Biochemist: The target is a biotin carboxylase N-terminal domain-containing protein from Enterobacteriaceae, with this sequence: MKFSKILVANRGEIAVRVMQTAKAMGYQTVAVYSDADRNARHVQEADEAVYIGASKVSESYLSIAKIIEACKKTGADAVHPGYGFLSENTVFAQACIANQITFI

The starting antibody Fv, numbered sequentially along each chain, is: VH: EVQLVESGGGLVKPGGSLRLSCAASGFTFSKYRMSWVRQTPEKRLEWVATIFNVGGRAYFPDSVQGRFTISRDNAKNSLYLQMNSLRAEDTAVYYCARNYTGIASSAFDSWGQGTTVTVSS VL: DIVMTQTPLSLSVTPGQPASISCKSSQSVLFLGEYDDLNWYLQKPGQSPQLLIYLASKRASGVPDRFSGSGSGTDFTLKISRVEAEDVGVYYCLQTRSLRQTFGGGTKVEIK

Predicted starting complex, target first:
């Protein structure tokens, strides 16, 4: 089963690097961002972007529910968590599977 | 300048089929989610289909689910609506609409002129 | 589906006077706890709908500042500070919180 749109659940240089690889492989990209990252490079370079909340990571990048809803809103069928944040979170990986979103 | 031009409307009997087309220009079509919105004779607006820009995934309200199909050809900048098993209540002006894909909003930010579909005996 | 209820069904307004239109949703349209996915459209006579307001309160490009949107959660208002002849038409709210997007029933604004 192939996916076509990847939401990058991270920020900064991590997200930019993941997006550059994803674009080179022919995928559409979705950025997420908090208040602190509104004008960040990864937001400007993505094909779409979704605001996910306050600067505090627990209210944004670490919120499984917000990331899943961002996937639904944009039609992303895969999530790349990058490094850190939710990348090692098994509850997040299981939530992605339950919502038919490929966890990369 | 964004332009969306619908075609393919007409008079059709109940149970019949009709295919609508929308020609898009003035923007990068493949980056935008696209939709069809209809306006009934009573001037009610109803969303009837959305297709994402890639992956071919589409969404419909219950009123047309299973009867309508939406497709797009990004190389031809074209959006299509195949309408089957048409009913009198499908009588409406059908608009091609572009969904905003910027920050946070999914509003319909550009609309075509509409094409009229009349379902009548 | 989220039901959108507009009031009043019609307004007759003297030019230069304010107008106010209400839109109420059956469920909160607040996305992610951060922004209200509520939009306002105007359909002038003989034209297609045009976007006026998105995210409850943000004016679309080219929309005069006499139009303003407010409200949150389930209760929203569109205000026209001074109605002009070009503002005649039918106004619709639209929620885009859900992929199953739904319009209000419309409010006709006429000049007295």
């Amino acid at each position: 089963m192939k996916f076509s749109k990847i939401l990058v659940a991270n920020r900064g240089e991590i997200a930019v690097r993941v997006m550059q690889t994803a674009k080179a492989m022919g995928y559409q990209t979705v950025a997420v961002y908090s208040d602190a990252d509104r004008n960040a490079r990864h937001v400007q370079e993505a094909d779409e972007a979704v605001y996910i909340g306050a600067s505090k990571v627990s209210e944004s990048y670490l919120s499984i529910a917000k990331i899943i809803e961002a996937c639904k809103k944009t039609g992303a069928d895969a999530v790349h968590p990058g490094y850190g944040f939710l990348s090692e979170n098994t509850v997040f990986a299981q939530a992605c599977i339950a919502n038919q979103i490929t966890f990369i | 300048e964004v332009q969306l031009v619908e075609s393919g409307g007409g008079l059709v009997k109940p149970g019949g089929s009709l295919r609508l087309s929308c020609a898009a220009s003035g923007f990068t079509f493949s980056k935008y989610r696209m939709s069809w919105v209809r306006q009934t004779p009573e001037k009610r607006l109803e969303w009837v289909a959305t297709i994402f820009n890639v992956g071919g995934r589409a969404y419909f309200p219950d009123s047309v689910q299973g009867r309508f199909t939406i497709s797009r050809d990004n190389a031809k900048n074209s959006l299509y609506l195949q309408m089957n098993s048409l009913r009198a209540e499908d009588t409406a002006v059908y608009y091609c609409a572009r969904n905003y894909t910027g920050i946070a909003s999914s509003a319909f930010d550009s609309w075509g002129q509409g094409t009229t579909v009349t379902v009548s005996s | 589906d989220i039901v959108m209820t507009q009031t009043p069904l019609s307004l007759s307004v003297t030019p230069g006077q304010p107008a106010s239109i209400s839109c109420k949703s059956s469920q909160s349209v607040l996305f992610l706890g951060e922004y209200d996915d509520l939009n306002w459209y105007l359909q002038k006579p003989g034209q297609s709908p045009q976007l006026l307001i998105y995210l409850a309160s943000k004016r679309a490009s080219g929309v005069p500042d006499r139009f303003s949107g407010s409200g949150s959660g389930t209760d929203f208002t569109l205000k026209i500070s001074r109605v002009e002849a070009e503002d005649v038409g039918v106004y619709y709210c639209l929620q885009t919180r859900s992929l199953r997007q739904t319009f209000g029933g419309g409010t006709k604004v006429e000049i007295k």

All structures and outcomes here are computed predictions, with nothing measured in a lab.

What does heavy Val54Phe + heavy Arg57Gln + light Tyr35Asn do?

Structural biologist: Predicted affinity stays about level. In CDR-H2, heavy Phe54 keeps valine's contact with target Ser4 but loses Lys5 and Gln28, while heavy Gln57 preserves arginine's hydrogen bond to the target Gly75 backbone. Light Asn35, in CDR-L1, lets go of target Tyr51. The starting Fv remains the running best.

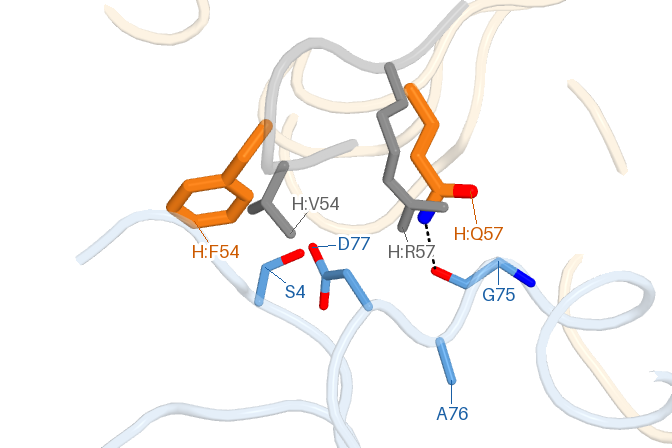
Heavy Arg57Gln and Val54Phe near target Ser4 and Gly75, with the old binder laid onto the new pose, old side chains gray, new ones orange and target residues blue. Here and below, any dashes link polar atoms that lie close in one sampled model; a bond that most other predictions lack is treated as absent in the text.

Biochemist: And heavy Arg57Phe + light Phe31Trp + light Asp37Glu?

Structural biologist: No real change in affinity is expected. Light Trp31 adds contact with target Val50 and a hydrogen bond to the Tyr51 backbone, and light Glu37 retains the salt bridge to target Lys73. Heavy Phe57 cannot donate arginine's hydrogen bond, so gains and losses may cancel.

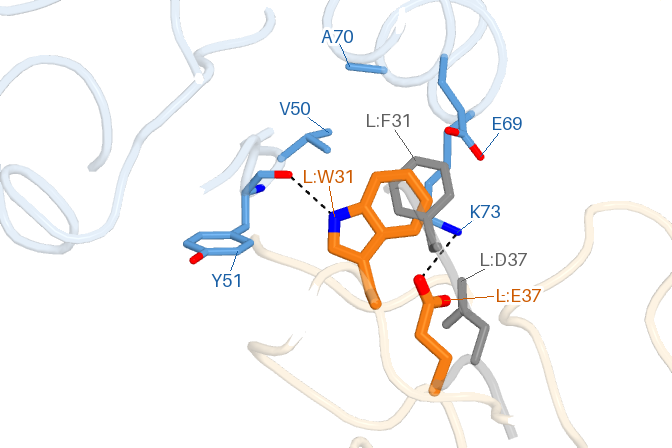
Light Phe31Trp and Asp37Glu beside target Val50, Tyr51, Glu69 and Lys73.

Biochemist: What about heavy Phe52Ala + light Leu32Ile + light Leu99Gly?

Structural biologist: This is expected to reduce affinity sharply, and the complex cannot be placed reliably. Heavy Phe52 had rested against target Thr74 and Gly75, light Leu32 against Ile52, Lys66 and Glu69, and light Leu99 only grazed the target. Lost nonpolar surface is a plausible cause, though no mutation is isolated.

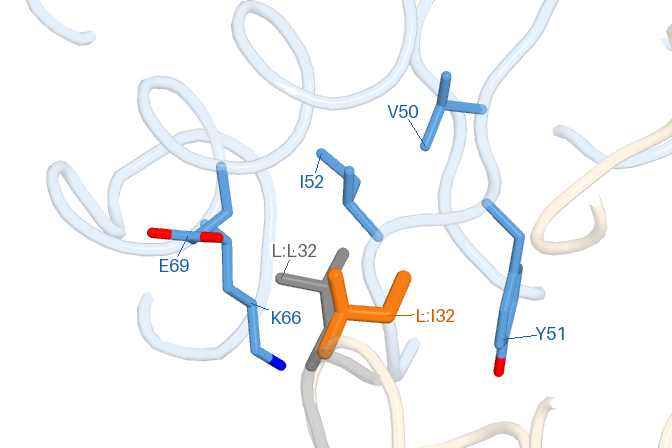
Light Leu32Ile, laid onto the earlier pose, near target Ile52, Lys66 and Glu69.

Biochemist: How does heavy Val54Thr + light Phe31Tyr + light Glu34Asp fare?

Structural biologist: It is expected to hurt badly, leaving no trustworthy pose. Hydroxyls arrive where heavy Val54 met target Ser4, Lys5 and Gln28 and where light Phe31 met Glu69 and Lys73. Light Asp34 may be too short for glutamate's salt bridge to target Lys66. Any of these could contribute.

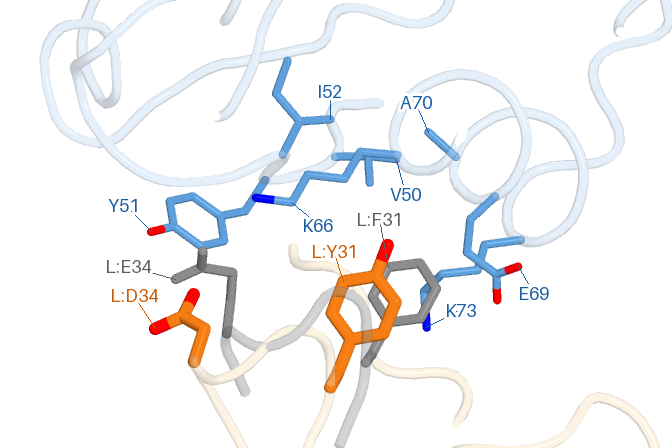
Light Phe31Tyr and Glu34Asp with target Tyr51, Lys66, Glu69 and Lys73.

Biochemist: Take heavy Ile103Asn + light Phe31Leu + light Leu32Phe.

Structural biologist: Expected affinity hardly moves. In CDR-H3, heavy Asn103 replaces nonpolar contact with target Tyr33 by a hydrogen bond. Light Leu31 holds phenylalanine's contacts, and light Phe32 extends to target Val50 and Ala70, but light Glu34 loses its salt bridge. This patch seems to accept different hydrophobic shapes.

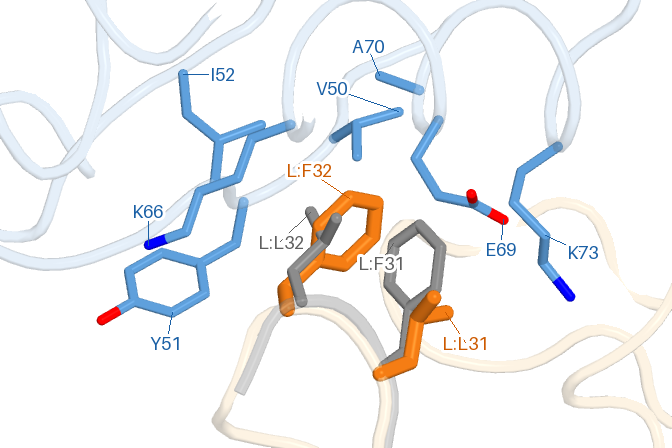
Light Leu32Phe and Phe31Leu against target Val50, Ile52, Glu69 and Lys73.

Biochemist: And heavy Ser106Leu alone?

Structural biologist: The predicted effect is neutral. Serine only brushes target Lys73, whereas leucine lies against it. Lysine's long hydrocarbon stem can suit a nonpolar neighbor, but this contact is evidently not enough to displace the running best.

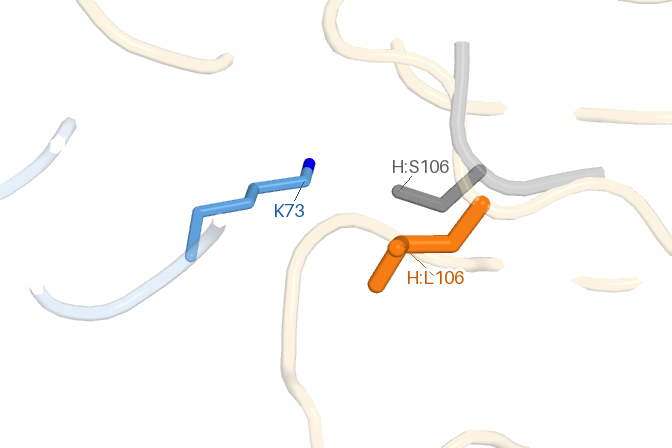
Heavy Ser106Leu beside target Lys73.

Biochemist: What comes of heavy Val54Glu + heavy Ile103Tyr?

Structural biologist: The pair is expected to reduce affinity. Heavy Tyr103 keeps target Tyr33 and adds Val43 and Ala49, but heavy Glu54 gives up all of valine's contacts and forms no lasting salt bridge with target Lys5. That loss may outweigh the gain.

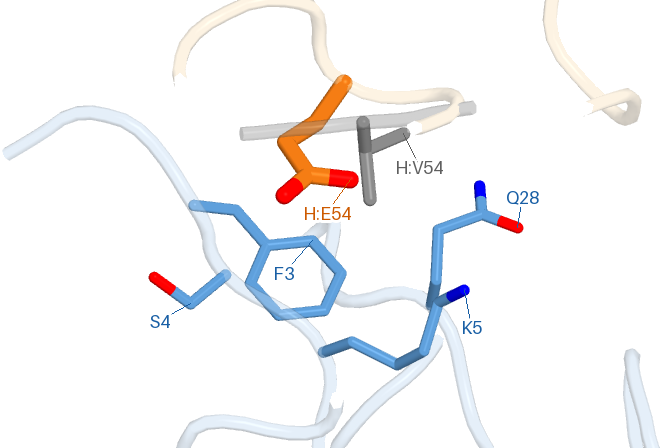
Heavy Val54Glu near target Ser4, Lys5 and Gln28.

Biochemist: How about heavy Phe52Ile + light Glu34Tyr + light Thr96Ile?

Structural biologist: A large drop in affinity is predicted, with no dependable pose. Heavy 52 loses the ring that covered target Thr74 and Gly75, light 34 loses the charge that paired with Lys66, and light 96 gains bulk near Lys73. Their effects cannot be separated.

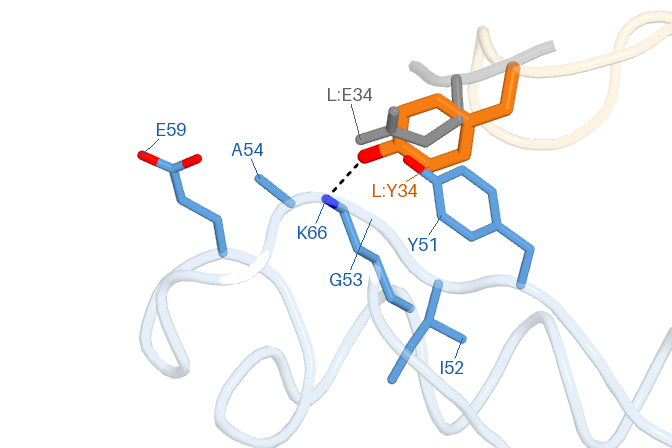
Light Glu34Tyr near target Tyr51, Gly53 and Lys66.

Biochemist: And heavy Phe52Val + heavy Ser106Arg?

Structural biologist: These are expected to hurt severely, and the binding position becomes uncertain. Heavy Arg106 could repel target Lys73. Also, every design replacing heavy Phe52 has fared this poorly, suggesting that its flat ring suits the exposed backbone at target Gly75, although other mutations always came along.

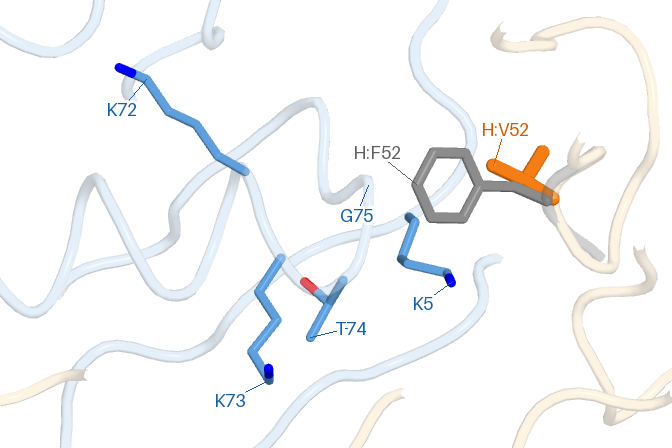
Heavy Phe52Val, laid onto the earlier pose, near target Thr74 and Gly75.

Biochemist: What does light Tyr35Leu do by itself?

Structural biologist: It is expected to reduce affinity. Leucine still touches target Tyr51, but light Glu34 loses its salt bridge to target Lys66 and heavy Arg57 its hydrogen bond to Gly75. The cost may be indirect, though those bonds also vanish in neutral designs, so the explanation is incomplete.

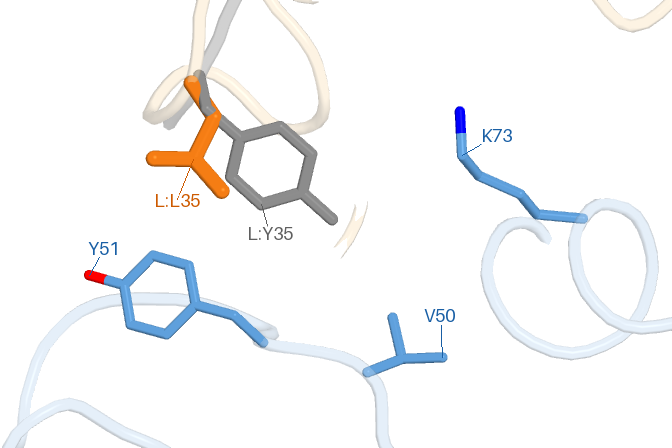
Light Tyr35Leu beside target Val50 and Tyr51.

Biochemist: And light Phe31Arg?

Structural biologist: That alone is expected to hurt greatly, and no convincing complex emerges. Phenylalanine lay against target Glu69 and Lys73, and arginine probably brings positive charge too near that lysine. With tryptophan and leucine tolerated in combinations, the site seems to prefer hydrophobic side chains.

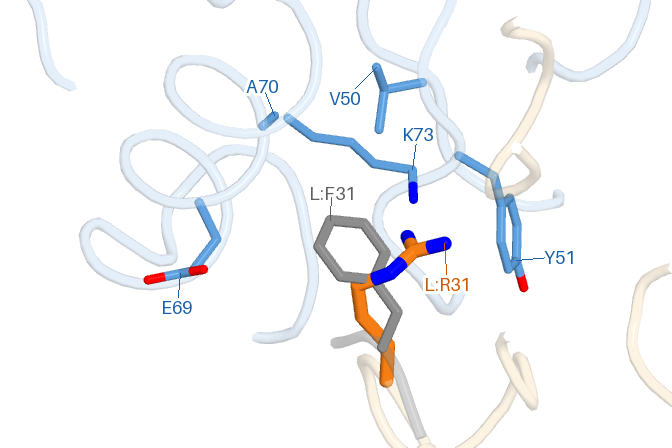
Light Phe31Arg, laid onto the earlier pose, near target Glu69 and Lys73.

Biochemist: What happens with light Tyr35Glu + light Arg97Lys?

Structural biologist: Together they are expected to enhance affinity, and this design becomes the running best. Light Glu35 maintains contact with target Tyr51. In CDR-L3, light Lys97 trades arginine's salt bridge to target Glu69 for a hydrogen bond from its own backbone to Lys73. A more negative surface may suit the nearby target lysines, but neither mutation can take sole credit.

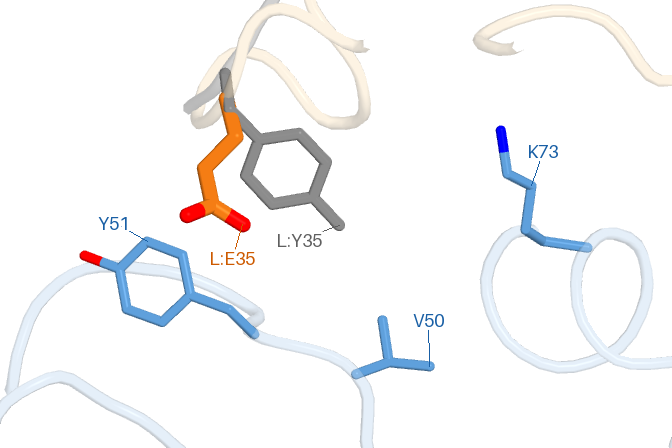
Light Tyr35Glu near target Tyr51 and Lys73.

Biochemist: On that background, what about heavy Asn53Tyr?

Structural biologist: It is expected to reduce affinity substantially. Asparagine hydrogen-bonds to target Lys5 and Gln28. Tyrosine keeps Lys5 and reaches the Thr74 backbone, but loses Gln28, and the pose shifts. Heavy Phe52 leaves target Thr74, and heavy Val54 leaves Ser4 and Lys5. The ring is probably too bulky for the original arrangement.

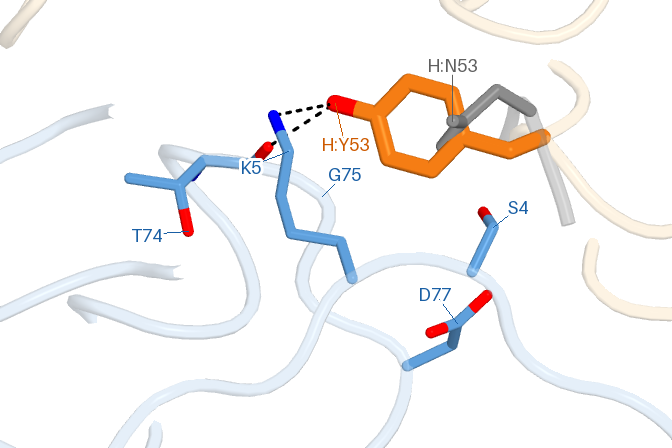
Heavy Asn53Tyr near target Lys5, Thr74 and Gly75, with the old binder laid onto the new pose.

Biochemist: And heavy Arg33Lys + heavy Gly102Arg + heavy Ser106Leu?

Structural biologist: This set is expected to help and is carried forward. In CDR-H1, heavy Lys33 exchanges a hydrogen bond to the target Lys73 backbone for a salt bridge with Glu48 and contact with Thr74, despite sitting near positive Lys5. Where glycine scarcely met the target, heavy Arg102 bonds backbone to backbone with Ala49, in a strand. Heavy Leu106 leans on target Lys73. It was neutral alone earlier, so the other mutations may matter more.

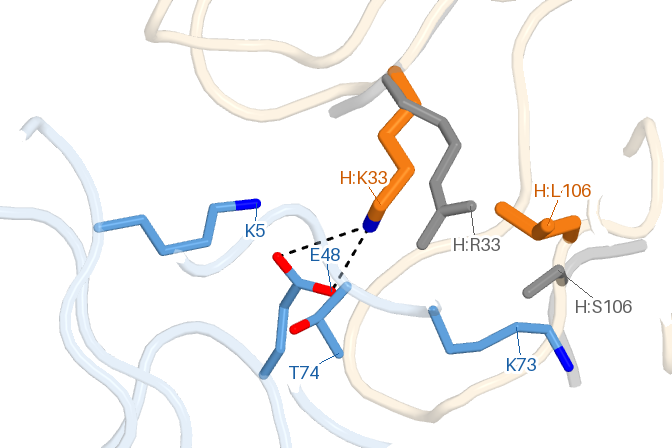
Heavy Arg33Lys and Ser106Leu with target Lys5, Glu48, Lys73 and Thr74.

Biochemist: What does heavy Tyr100Met add?

Structural biologist: It is expected to enhance affinity, giving a new running best. Neither side chain touches the target consistently, so contacts do not explain the gain. An effect on the shape of CDR-H3 is only a guess.

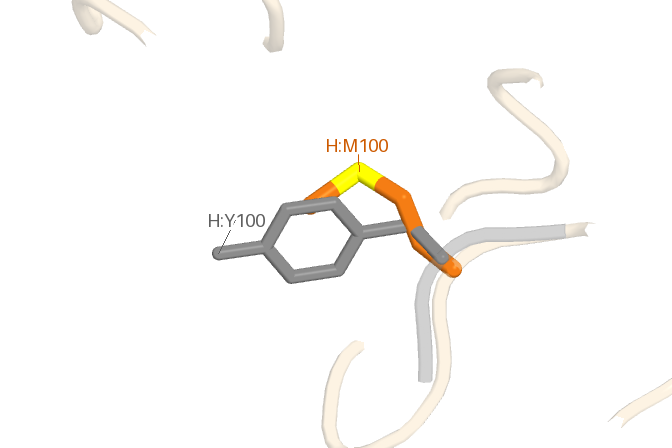
Heavy Tyr100Met, with no target residue close enough to be drawn.

Biochemist: And heavy Arg102Lys + heavy Leu106Asp?

Structural biologist: They are expected to hurt, so the running best stands. Heavy Arg102 hydrogen-bonds to the backbones of target Val43, Ala46 and Asp47, and lysine misses Asp47, perhaps because it lacks arginine's broad array of donors. Heavy Asp106 gains a salt bridge to target Lys73, but heavy Lys33 loses its own to Glu48. The new charge pair apparently fails to compensate.

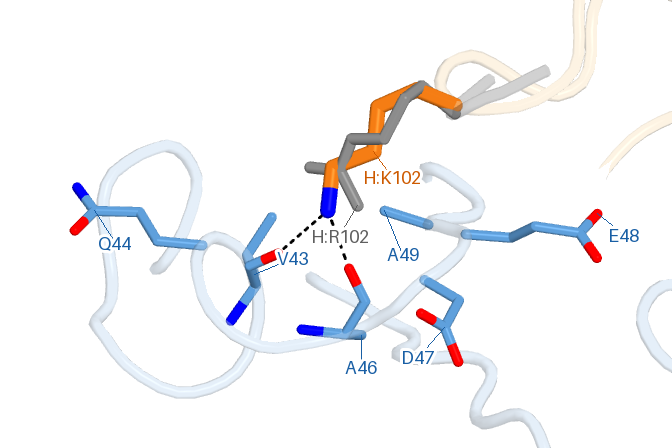
Heavy Arg102Lys near target Val43, Ala46, Asp47 and Ala49.

Biochemist: Which design is best overall?

Structural biologist: The one with heavy Arg33Lys + Tyr100Met + Gly102Arg + Ser106Leu and light Tyr35Glu + Arg97Lys. Its predicted affinity is far better than at the start, and its interface is modelled confidently: VH: EVQLVESGGGLVKPGGSLRLSCAASGFTFSKYKMSWVRQTPEKRLEWVATIFNVGGRAYFPDSVQGRFTISRDNAKNSLYLQMNSLRAEDTAVYYCARNMTRIASLAFDSWGQGTTVTVSS VL: DIVMTQTPLSLSVTPGQPASISCKSSQSVLFLGEEDDLNWYLQKPGQSPQLLIYLASKRASGVPDRFSGSGSGTDFTLKISRVEAEDVGVYYCLQTKSLRQTFGGGTKVEIK

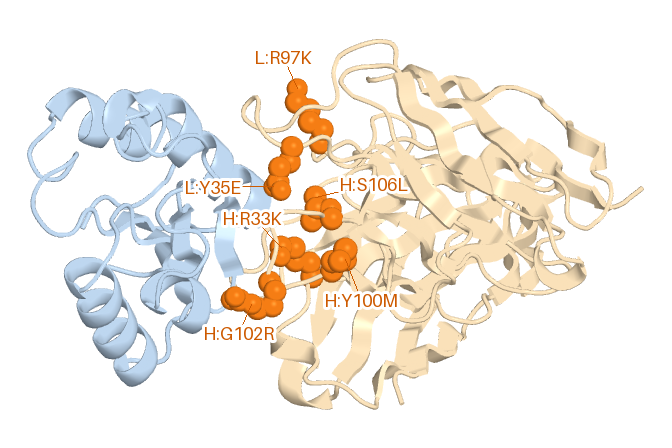
The whole final complex, target pale blue and binder pale orange, with side chains that differ from the start as orange spheres.

Biochemist: So what does this target want from a binder?

Structural biologist: The predictions favor surrounding target Lys73 with hydrophobic side chains at light 31, light 99 and heavy 106, an acid at light 37, and backbone hydrogen bonds from light 96 and 97. Nearby, they favor a hydrophobic light 32 and glutamates at light 34 and 35, facing target Lys66 and Tyr51 respectively. Across the interface, they favor heavy Phe52 over target Thr74 and Gly75, a compact polar heavy Asn53, and heavy Lys33 and Arg102 along the stretch from target Val43 to Ala49. Heavy Met100 is preferred for unclear reasons.

The clearest things to avoid are light Arg31, heavy Tyr53 and, less severely, light Leu35. Shrinking heavy Phe52 or putting polar residues at heavy 54 also looks risky, though that evidence comes only from combined mutations.